Antibody Fv design against an MSMEG_0570 family protein

The binder covers the end of an arginine-rich helix, the glycine- and aromatic-containing loop after it, and the nearby N-terminus of its target, an MSMEG_0570 family protein from Actinomycetes. All structures and binding effects described here are computed predictions, not laboratory measurements.

Target sequence: MPEIVFRVRWPDASVQQCYSPSTVVEEFFVPGDSYPVAEFVDRSRTALNQASERVRRIYGFGCAQAAAQLADIEARAKSFEDGRVVVEGFER

Starting Fv: VH: QVQLVQSGAEVKKPGSSVKVSCKASGYIVSNAATSWVRQAPGQGLEYLGIIDLENDYTNYNEKFKGRVTITADKSTSTAYMELSSLRSEDTAVYYCARTEVDDDDDDDPIEVWGQGTMVTVSS VL: DVVMTQSPLSLPVTLGQPASISCRSSQSLLGFLGINFLYWFQQRPGQSPRRLIYEASNRASGVPDRFSGSGSGTDFTLKISRVEAEDVGVYYCMQSINDQKTFGQGTKLEIK

Backbone model:
Amino acid sequence: MPEIVFRVRWPDASVQQCYSPSTVVEEFFVPGDSYPVAEFVDRSRTALNQASERVRRIYGFGCAQAAAQLADIEARAKSFEDGRVVVEGFER
Amino acid sequence: QVQLVQSGAEVKKPGSSVKVSCKASGYIVSNAATSWVRQAPGQGLEYLGIIDLENDYTNYNEKFKGRVTITADKSTSTAYMELSSLRSEDTAVYYCARTEVDDDDDDDPIEVWGQGTMVTVSS
Amino acid sequence: DVVMTQSPLSLPVTLGQPASISCRSSQSLLGFLGINFLYWFQQRPGQSPRRLIYEASNRASGVPDRFSGSGSGTDFTLKISRVEAEDVGVYYCMQSINDQKTFGQGTKLEIK
Repeated sequence: MPEIVFRVRWPDASVQQCYSPSTVVEEFFVPGDSYPVAEFVDRSRTALNQASERVRRIYGFGCAQAAAQLADIEARAKSFEDGRVVVEGFER
Repeated sequence: QVQLVQSGAEVKKPGSSVKVSCKASGYIVSNAATSWVRQAPGQGLEYLGIIDLENDYTNYNEKFKGRVTITADKSTSTAYMELSSLRSEDTAVYYCARTEVDDDDDDDPIEVWGQGTMVTVSS
Repeated sequence: DVVMTQSPLSLPVTLGQPASISCRSSQSLLGFLGINFLYWFQQRPGQSPRRLIYEASNRASGVPDRFSGSGSGTDFTLKISRVEAEDVGVYYCMQSINDQKTFGQGTKLEIK
């Protein structure tokens, strides 16, 4: 499975390495683009849920790591009322 | 529908290794993974590991960590399971199973099993 | 490790009568999106295993509707509403809540 990491920069300039169990996340972000925090969270939720569905359907595994990553993204986003998240790129 | 054909029965001495092949043929989709499961005579089923070559993913049952190696060759649609440092307790039928998912339809994954390969470990 | 315990281990049944097999796990199998990572397999005499039920209650393609699965969390049941001669074999539950799949001991279904 092509696990992938998408590296993002939050409005406070902090960087986060975000795990995805599938490259499907590449369909939700353009490297170098920025997104409002709320939209970044919505796109991340959709992407990680779809990635987890593939792992479930093919391997039969629960994907606790994807769920934890989404929770971490959601928790981090609560620190920002506005601003943008930059998706800096993907690491394979 | 995909069909899985495994290599023939093997008789091995303790301390040696065995490599079982599992060839997929027929209609093959890329969104798939191959698992290995064994069954000692008169006993239940035991998971060994899984490979998804397309996605560079392999996972092993921790009980067999260091003794089992699962590989695949995409050009021949063949998966392999190698078990080293064989013991008499490794005498079993070894099965491969392939789970496939068609992205067009959010429906049932299809799971197909090979016919099994008997591996006998005796002095 | 997640331990899977089946009961009964031997199940003699009269043709045309119902059969029920219990499977219990040492940990909850209720995971992501409310899905139970519990699977049922059938192994007829001399054959490879065949998946019957995935995710606790969904019949696999080609499985007759007399087979049904139910349960959640730690307690699961496979039911055969009317046992037929072809149902003879061993039935296994399996969990995959994590990446270490484990099977129950098996239940041998026989015709009286």

Binder residues carry H: for the heavy chain or L: for the light chain, and target residues have no prefix. Numbering is sequential along each chain rather than by an antibody scheme. Each candidate is built on and compared with the template, the best design so far.

Initially, CDR-H2 meets M1, P2, Y59 and F61, while CDR-H3 rests on R57 and I58. The light chain lies over R56 and hydrogen-bonds to the backbone of Y59, G60 and G62.

Candidate 1. H:D102W/H:D105Q ranks level with the template, which is retained. Both CDR-H3 aspartates only graze R57, and neither replacement settles against the target. These positions seem too peripheral for added bulk or lost charge to matter much.

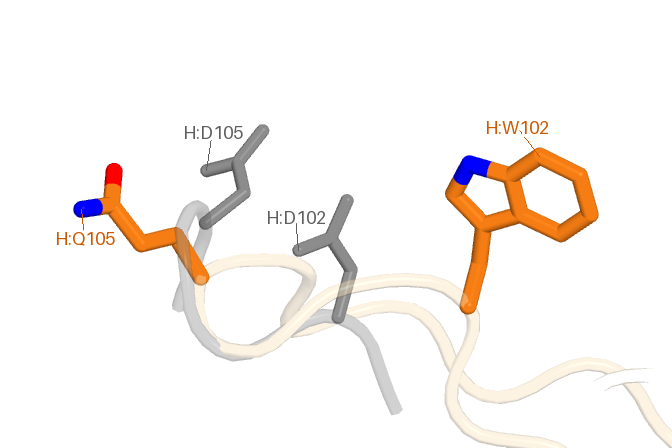
H:D102W and H:D105Q, with old side chains gray and new ones orange; target residues, blue in close-ups, are too distant to appear here. Each close-up shows one of several predicted models, with close polar atoms joined by dashes; a bond that most other predictions lack is treated as absent in the text.

Candidate 2. H:T34V/H:N55D/H:D108G leaves predicted binding about the same and is not kept. H:D55 still lies against M1 and P2 but gives up the backbone hydrogen bond to M1, while H:D52 gains a salt bridge with R54, so the changes may cancel. H:V34 stays off the interface, and H:G108 only brushes R57.

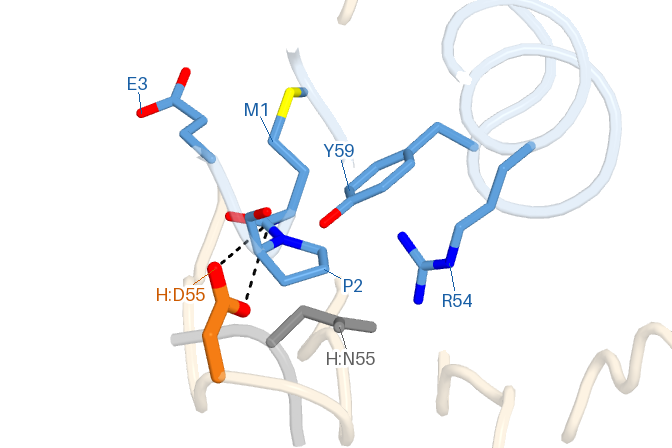
H:N55D with M1, P2, E3, R54 and Y59.

Candidate 3. With H:N55Q/L:F37W, the modelled interaction holds steady, and the template stays. The longer glutamine trades M1 and P2 for hydrogen bonds to S22 and T23 and contact with R54. Tryptophan covers the same residues as phenylalanine did. L:S96 loses its backbone bond to G62, which may offset the new polar contacts.

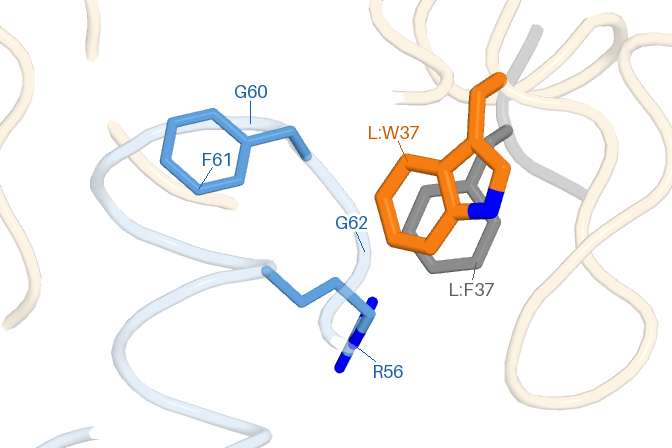
L:F37W beside R56, G60, F61 and G62.

Candidate 4. H:N31S/H:Y57M matches the template in silico without replacing it. Serine keeps the contact with I58 but drops the hydrogen bond to R54. Methionine touches M1, Y59 and F61 as tyrosine did, suggesting that a flexible nonpolar chain can stand in for the ring in this pose.

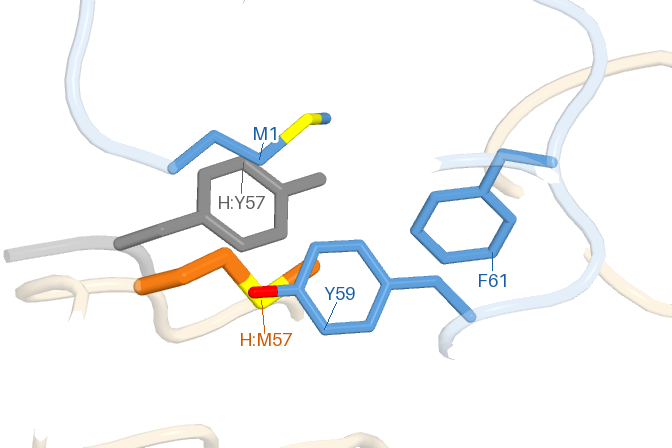
H:Y57M with M1, Y59 and F61.

Candidate 5. H:V101F/L:K101L is predicted to weaken binding and is dropped. In the template, H:V101 sits against R57 and I58, while L:K101 touches F61 and hydrogen-bonds to the Y59 backbone. The candidate cannot be placed reliably, so crowding by phenylalanine and loss of the lysine's hydrogen bond are only possible explanations.

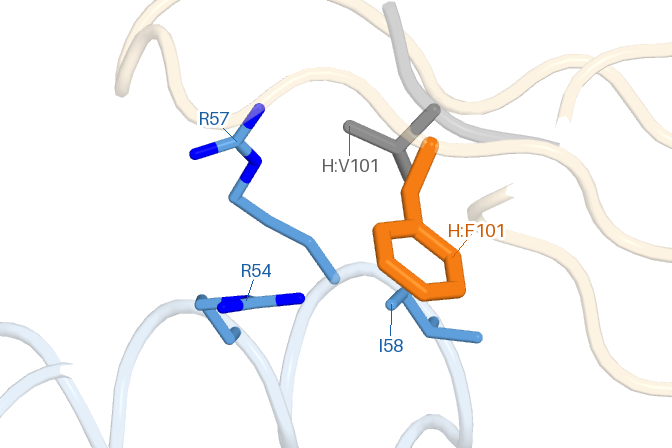
H:V101F overlaid on the template pose, with R54, R57 and I58.

Candidate 6. H:N31D/H:N55S/H:T99V makes little difference to the ranking and is set aside. H:D31 forms a salt bridge with R54 in place of a hydrogen bond, while the short H:S55 keeps P2 but loses M1. H:V99 meets I58 like the similarly shaped threonine, so the hydroxyl appears dispensable.

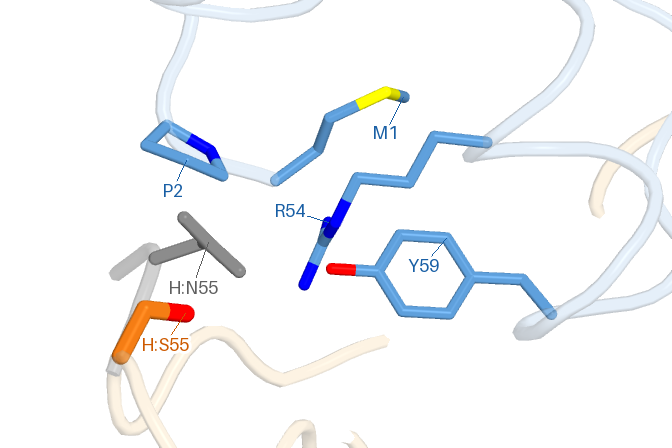
H:N55S with M1, P2, R54 and Y59.

Candidate 7. H:N55E/L:N98R is predicted to boost binding greatly and becomes the template. In CDR-H2, H:E55 leaves M1, hydrogen-bonds to S22, T23 and the T23 backbone, and forms a salt bridge with R54. The pose shifts, with H:D52 also pairing with R54 and H:Y57 bonding to the M1 backbone. L:R98 has no lasting contact, so glutamate is the likelier cause, although it is not tested alone. It combines the reach of glutamine with the charge of aspartate, neither of which brought a gain in earlier candidates.

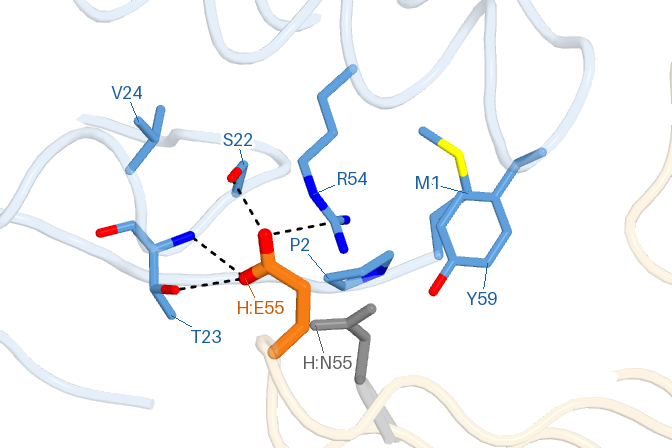
H:N55E among M1, P2, S22, T23, V24, R54 and Y59.

Candidate 8. H:D52Y/L:F37L ranks far worse and is discarded. Tyrosine cannot reproduce the salt bridge from H:D52 to R54 and may crowd Y59, the aspartate's hydrogen-bond partner. Leucine removes a ring lying over G60, F61 and G62. No dependable pose emerges, and the two effects cannot be separated.

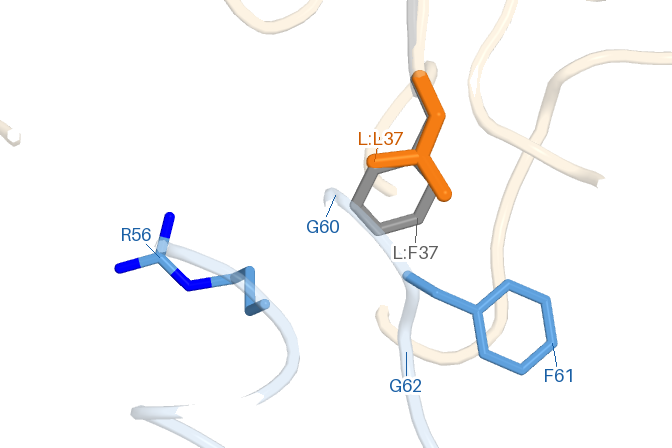
L:F37L superimposed on the template pose, with R56, G60, F61 and G62.

Candidate 9. Under H:I50F/H:E54N, the modelled interaction gets much weaker, so the template stands. H:I50 rests against Y59, where a larger, rigid ring may not fit. H:E54 only skims T23 and R54, though its charge could still favor the arginine. Both readings are tentative because the candidate's placement is uncertain.

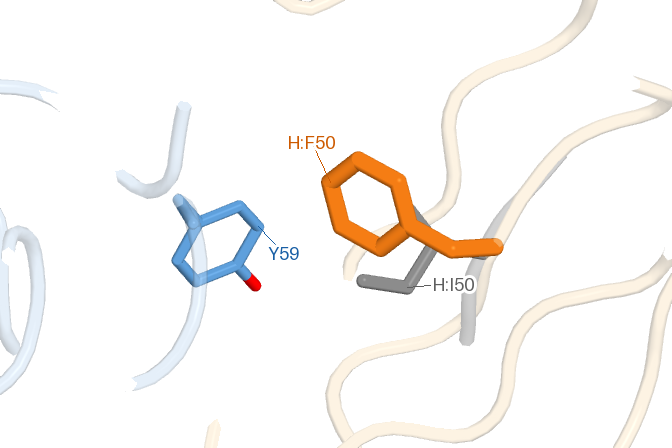
H:I50F laid onto the template pose beside Y59.

Candidate 10. H:N31W/H:E55D/L:F37Q underperforms by a wide margin in silico and is rejected. Its binding mode is unresolved, but aspartate is probably too short to reach S22 and T23, as in candidate 2. Tryptophan also puts bulk where H:N31 bonds to R54, and glutamine replaces aromatic packing on the target loop with a polar amide.

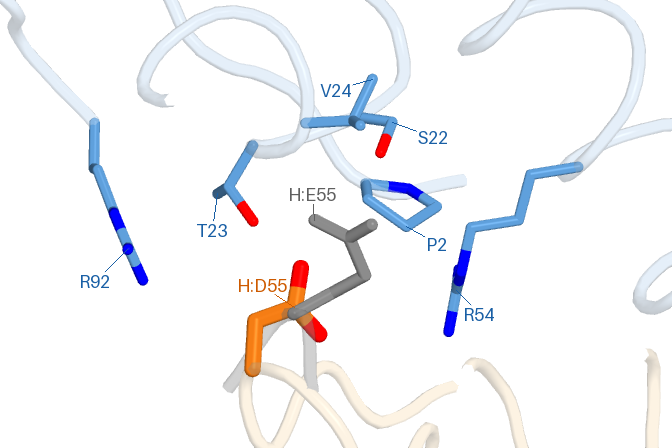
H:E55D overlaid on the template pose, with P2, S22, T23, V24, R54 and R92.

Candidate 11. H:E55L/H:D108Y/L:S96D is predicted to diminish binding sharply and is not adopted. Leucine cannot make the polar bonds of H:E55. An aspartate replacing L:S96, which bonds to the G60 backbone, could face carbonyl oxygens unfavorably, while H:D108 is only marginally in contact with R57. There is no trustworthy pose to confirm any cause.

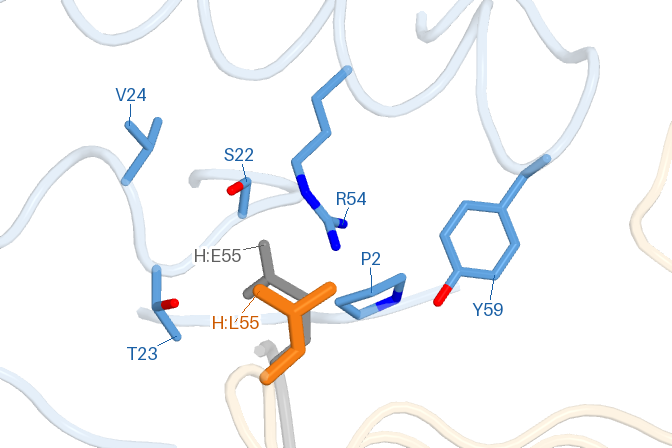
H:E55L placed in the template pose, with P2, S22, T23, V24, R54 and Y59.

Candidate 12. H:N31E/H:P109N/L:I97V ranks much worse, leaving the template in place. H:N31 bonds to R54, whereas H:P109 and L:I97 lightly touch R57 and F61, respectively. These contacts do not explain so large a drop, and the new pose is unreliable. Losing proline might loosen CDR-H3.

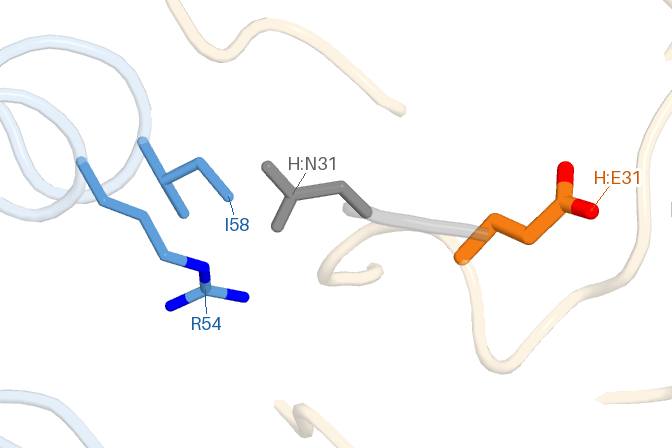
H:N31E superimposed on the template pose, with R54 and I58.

Candidate 13. L:F32Y/L:R98N/L:D99I outperforms the template in silico and takes its place. L:Y32 moves from A64 and A67 toward S52 and R56 and hydrogen-bonds to E53. L:I99 exchanges the aspartate's bond to the M1 backbone for packing against Y59 and F61, a natural setting for a nonpolar side chain. L:Y39 and L:S96 gain bonds to the backbone of G60 and Y59, respectively. No single mutation can be credited, but the return to L:N98 suggests that the arginine was unnecessary.

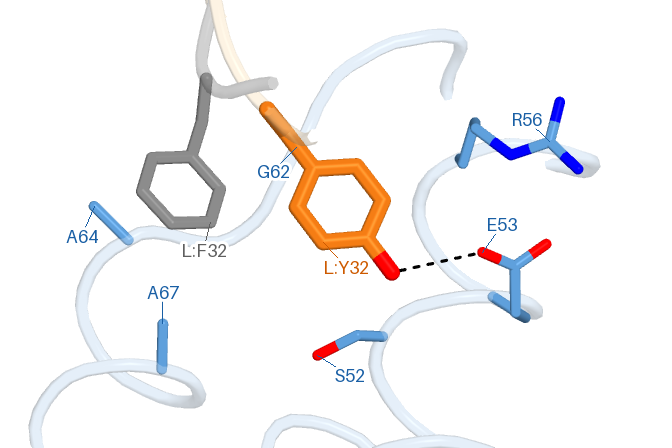
L:F32Y with S52, E53, R56, G62, A64 and A67.

Candidate 14. H:Y57D/L:L33N/L:I99S is predicted to weaken binding severely and is dropped. H:D57 retains only P2, losing the tyrosine's packing against M1 and Y59 and its bond to the M1 backbone. L:S99 keeps F61 but loses Y59, and L:N33 is as peripheral as the leucine was. Stripping nonpolar cover from Y59 is a plausible cause.

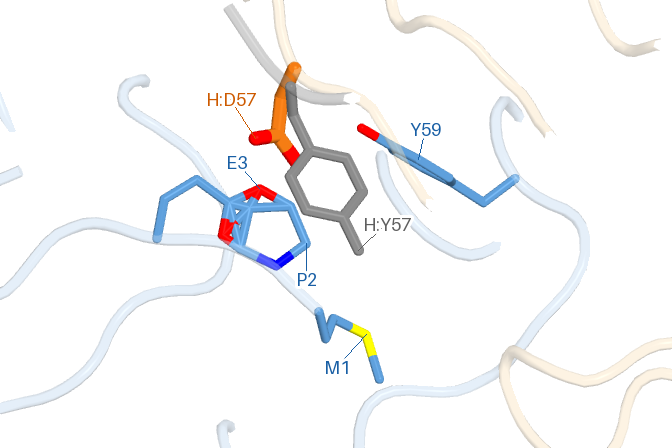
H:Y57D with M1, P2, E3 and Y59.

Candidate 15. H:A32F/H:D56Y underperforms in silico and is not carried forward. H:F32, like the alanine, only grazes R54 and I58, and neither H:D56 nor H:Y56 holds a target contact. The contacts offer no explanation for the loss.

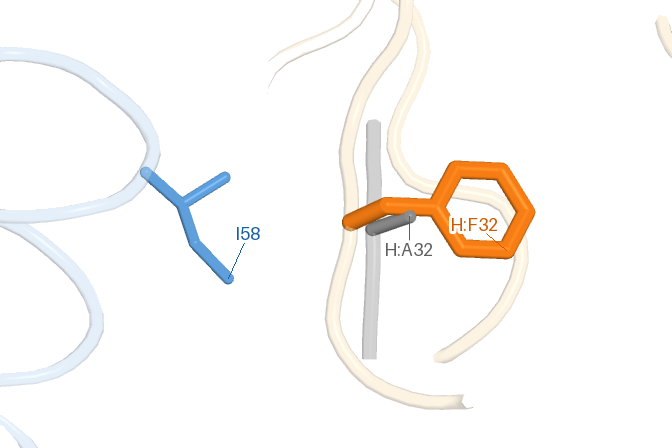
H:A32F beside I58.

Candidate 16. With H:T34V/L:F37T, the modelled interaction gets stronger, and both mutations enter the template. The smaller L:T37 keeps F61 but releases G60, while H:V34 remains out of contact. Elsewhere, H:A33 meets I58 and H:E54 meets R54, although H:E55 loses its salt bridge and H:D107 approaches the like-charged E53. Since H:T34V also appears in the neutral candidate 2, the threonine or the pairing may let the Fv settle differently.

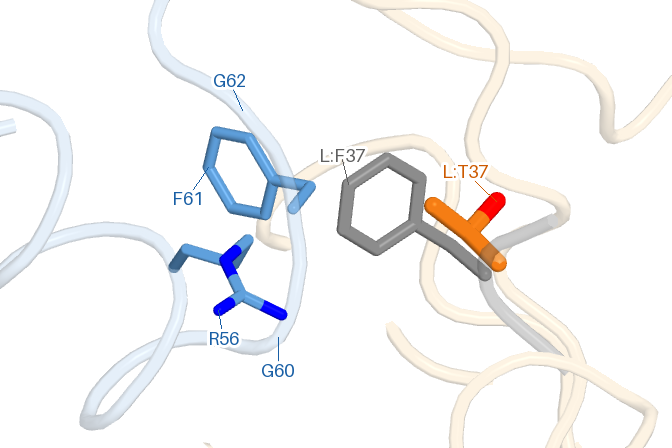
L:F37T with R56, G60, F61 and G62.

Candidate 17. H:N31D/L:Y32F/L:I99D ranks about even, and the template is unchanged. H:D31 again forms a salt bridge with R54, L:F32 covers much the same surface as tyrosine, and L:D99 loses Y59 and most of its contact with F61. Either the salt bridge compensates, or the two light-chain mutations being reversed matter little in this background.

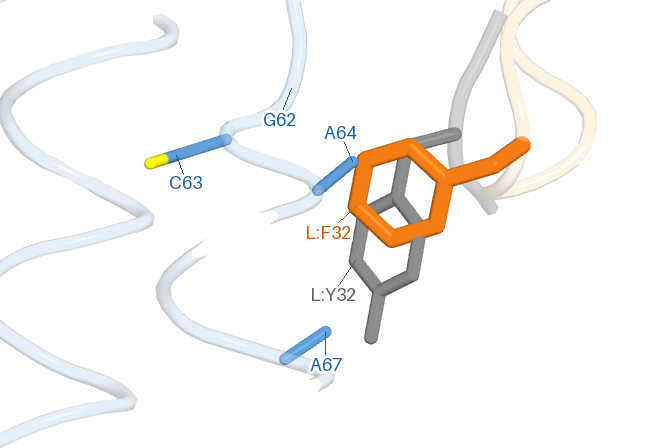
L:Y32F with G62, C63, A64 and A67.

The best design overall is candidate 16, which differs from the start by H:T34V/H:N55E/L:F32Y/L:F37T/L:D99I. It ranks far better than the starting Fv, and its interface is predicted with confidence.

Final Fv: VH: QVQLVQSGAEVKKPGSSVKVSCKASGYIVSNAAVSWVRQAPGQGLEYLGIIDLEEDYTNYNEKFKGRVTITADKSTSTAYMELSSLRSEDTAVYYCARTEVDDDDDDDPIEVWGQGTMVTVSS VL: DVVMTQSPLSLPVTLGQPASISCRSSQSLLGYLGINTLYWFQQRPGQSPRRLIYEASNRASGVPDRFSGSGSGTDFTLKISRVEAEDVGVYYCMQSINIQKTFGQGTKLEIK

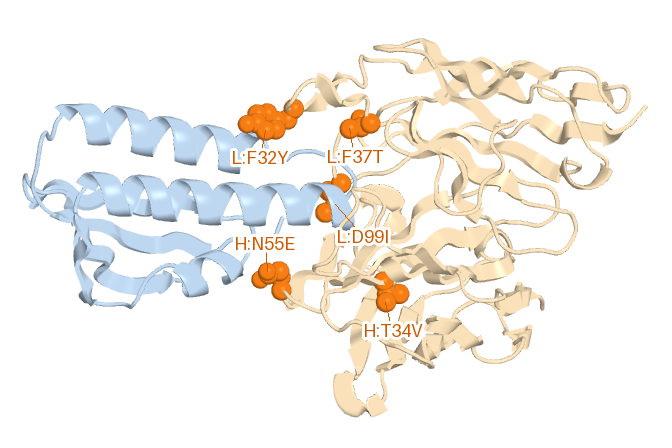
The final complex, with the target pale blue, the binder pale orange and side chains that differ from the start as orange spheres.

The predictions favor a binder that brings acidic side chains to S22, T23 and R54. The strongest lead is H:E55, whose long carboxylate side chain bonds to S22 and T23, including the T23 backbone. Its own salt bridge appears optional, with H:D52 pairing with R54 and also bonding to Y59. Nearby, H:N31 can apparently give way to other small polar residues, serine or aspartate.

Around I58, Y59 and F61, the models favor close, largely nonpolar packing from H:I50, H:Y57 and H:V101. L:I99 and L:Y32 fit well, though the evidence for needing them is mixed, and L:T37 shows that no ring is required at that position. L:Y39, L:S96 and L:K101 supply hydrogen bonds to the backbone of Y59 and G60, while the acidic L:E55 and H:D107 pair with R56.

The changes to avoid are inferred from combined mutations. They include shortening H:E55 or making it nonpolar, putting aromatic rings in place of H:I50, H:D52 or H:V101, and introducing aspartate at H:Y57 or H:S96. Adding large aromatics at positions that scarcely reach the target brings no predicted benefit.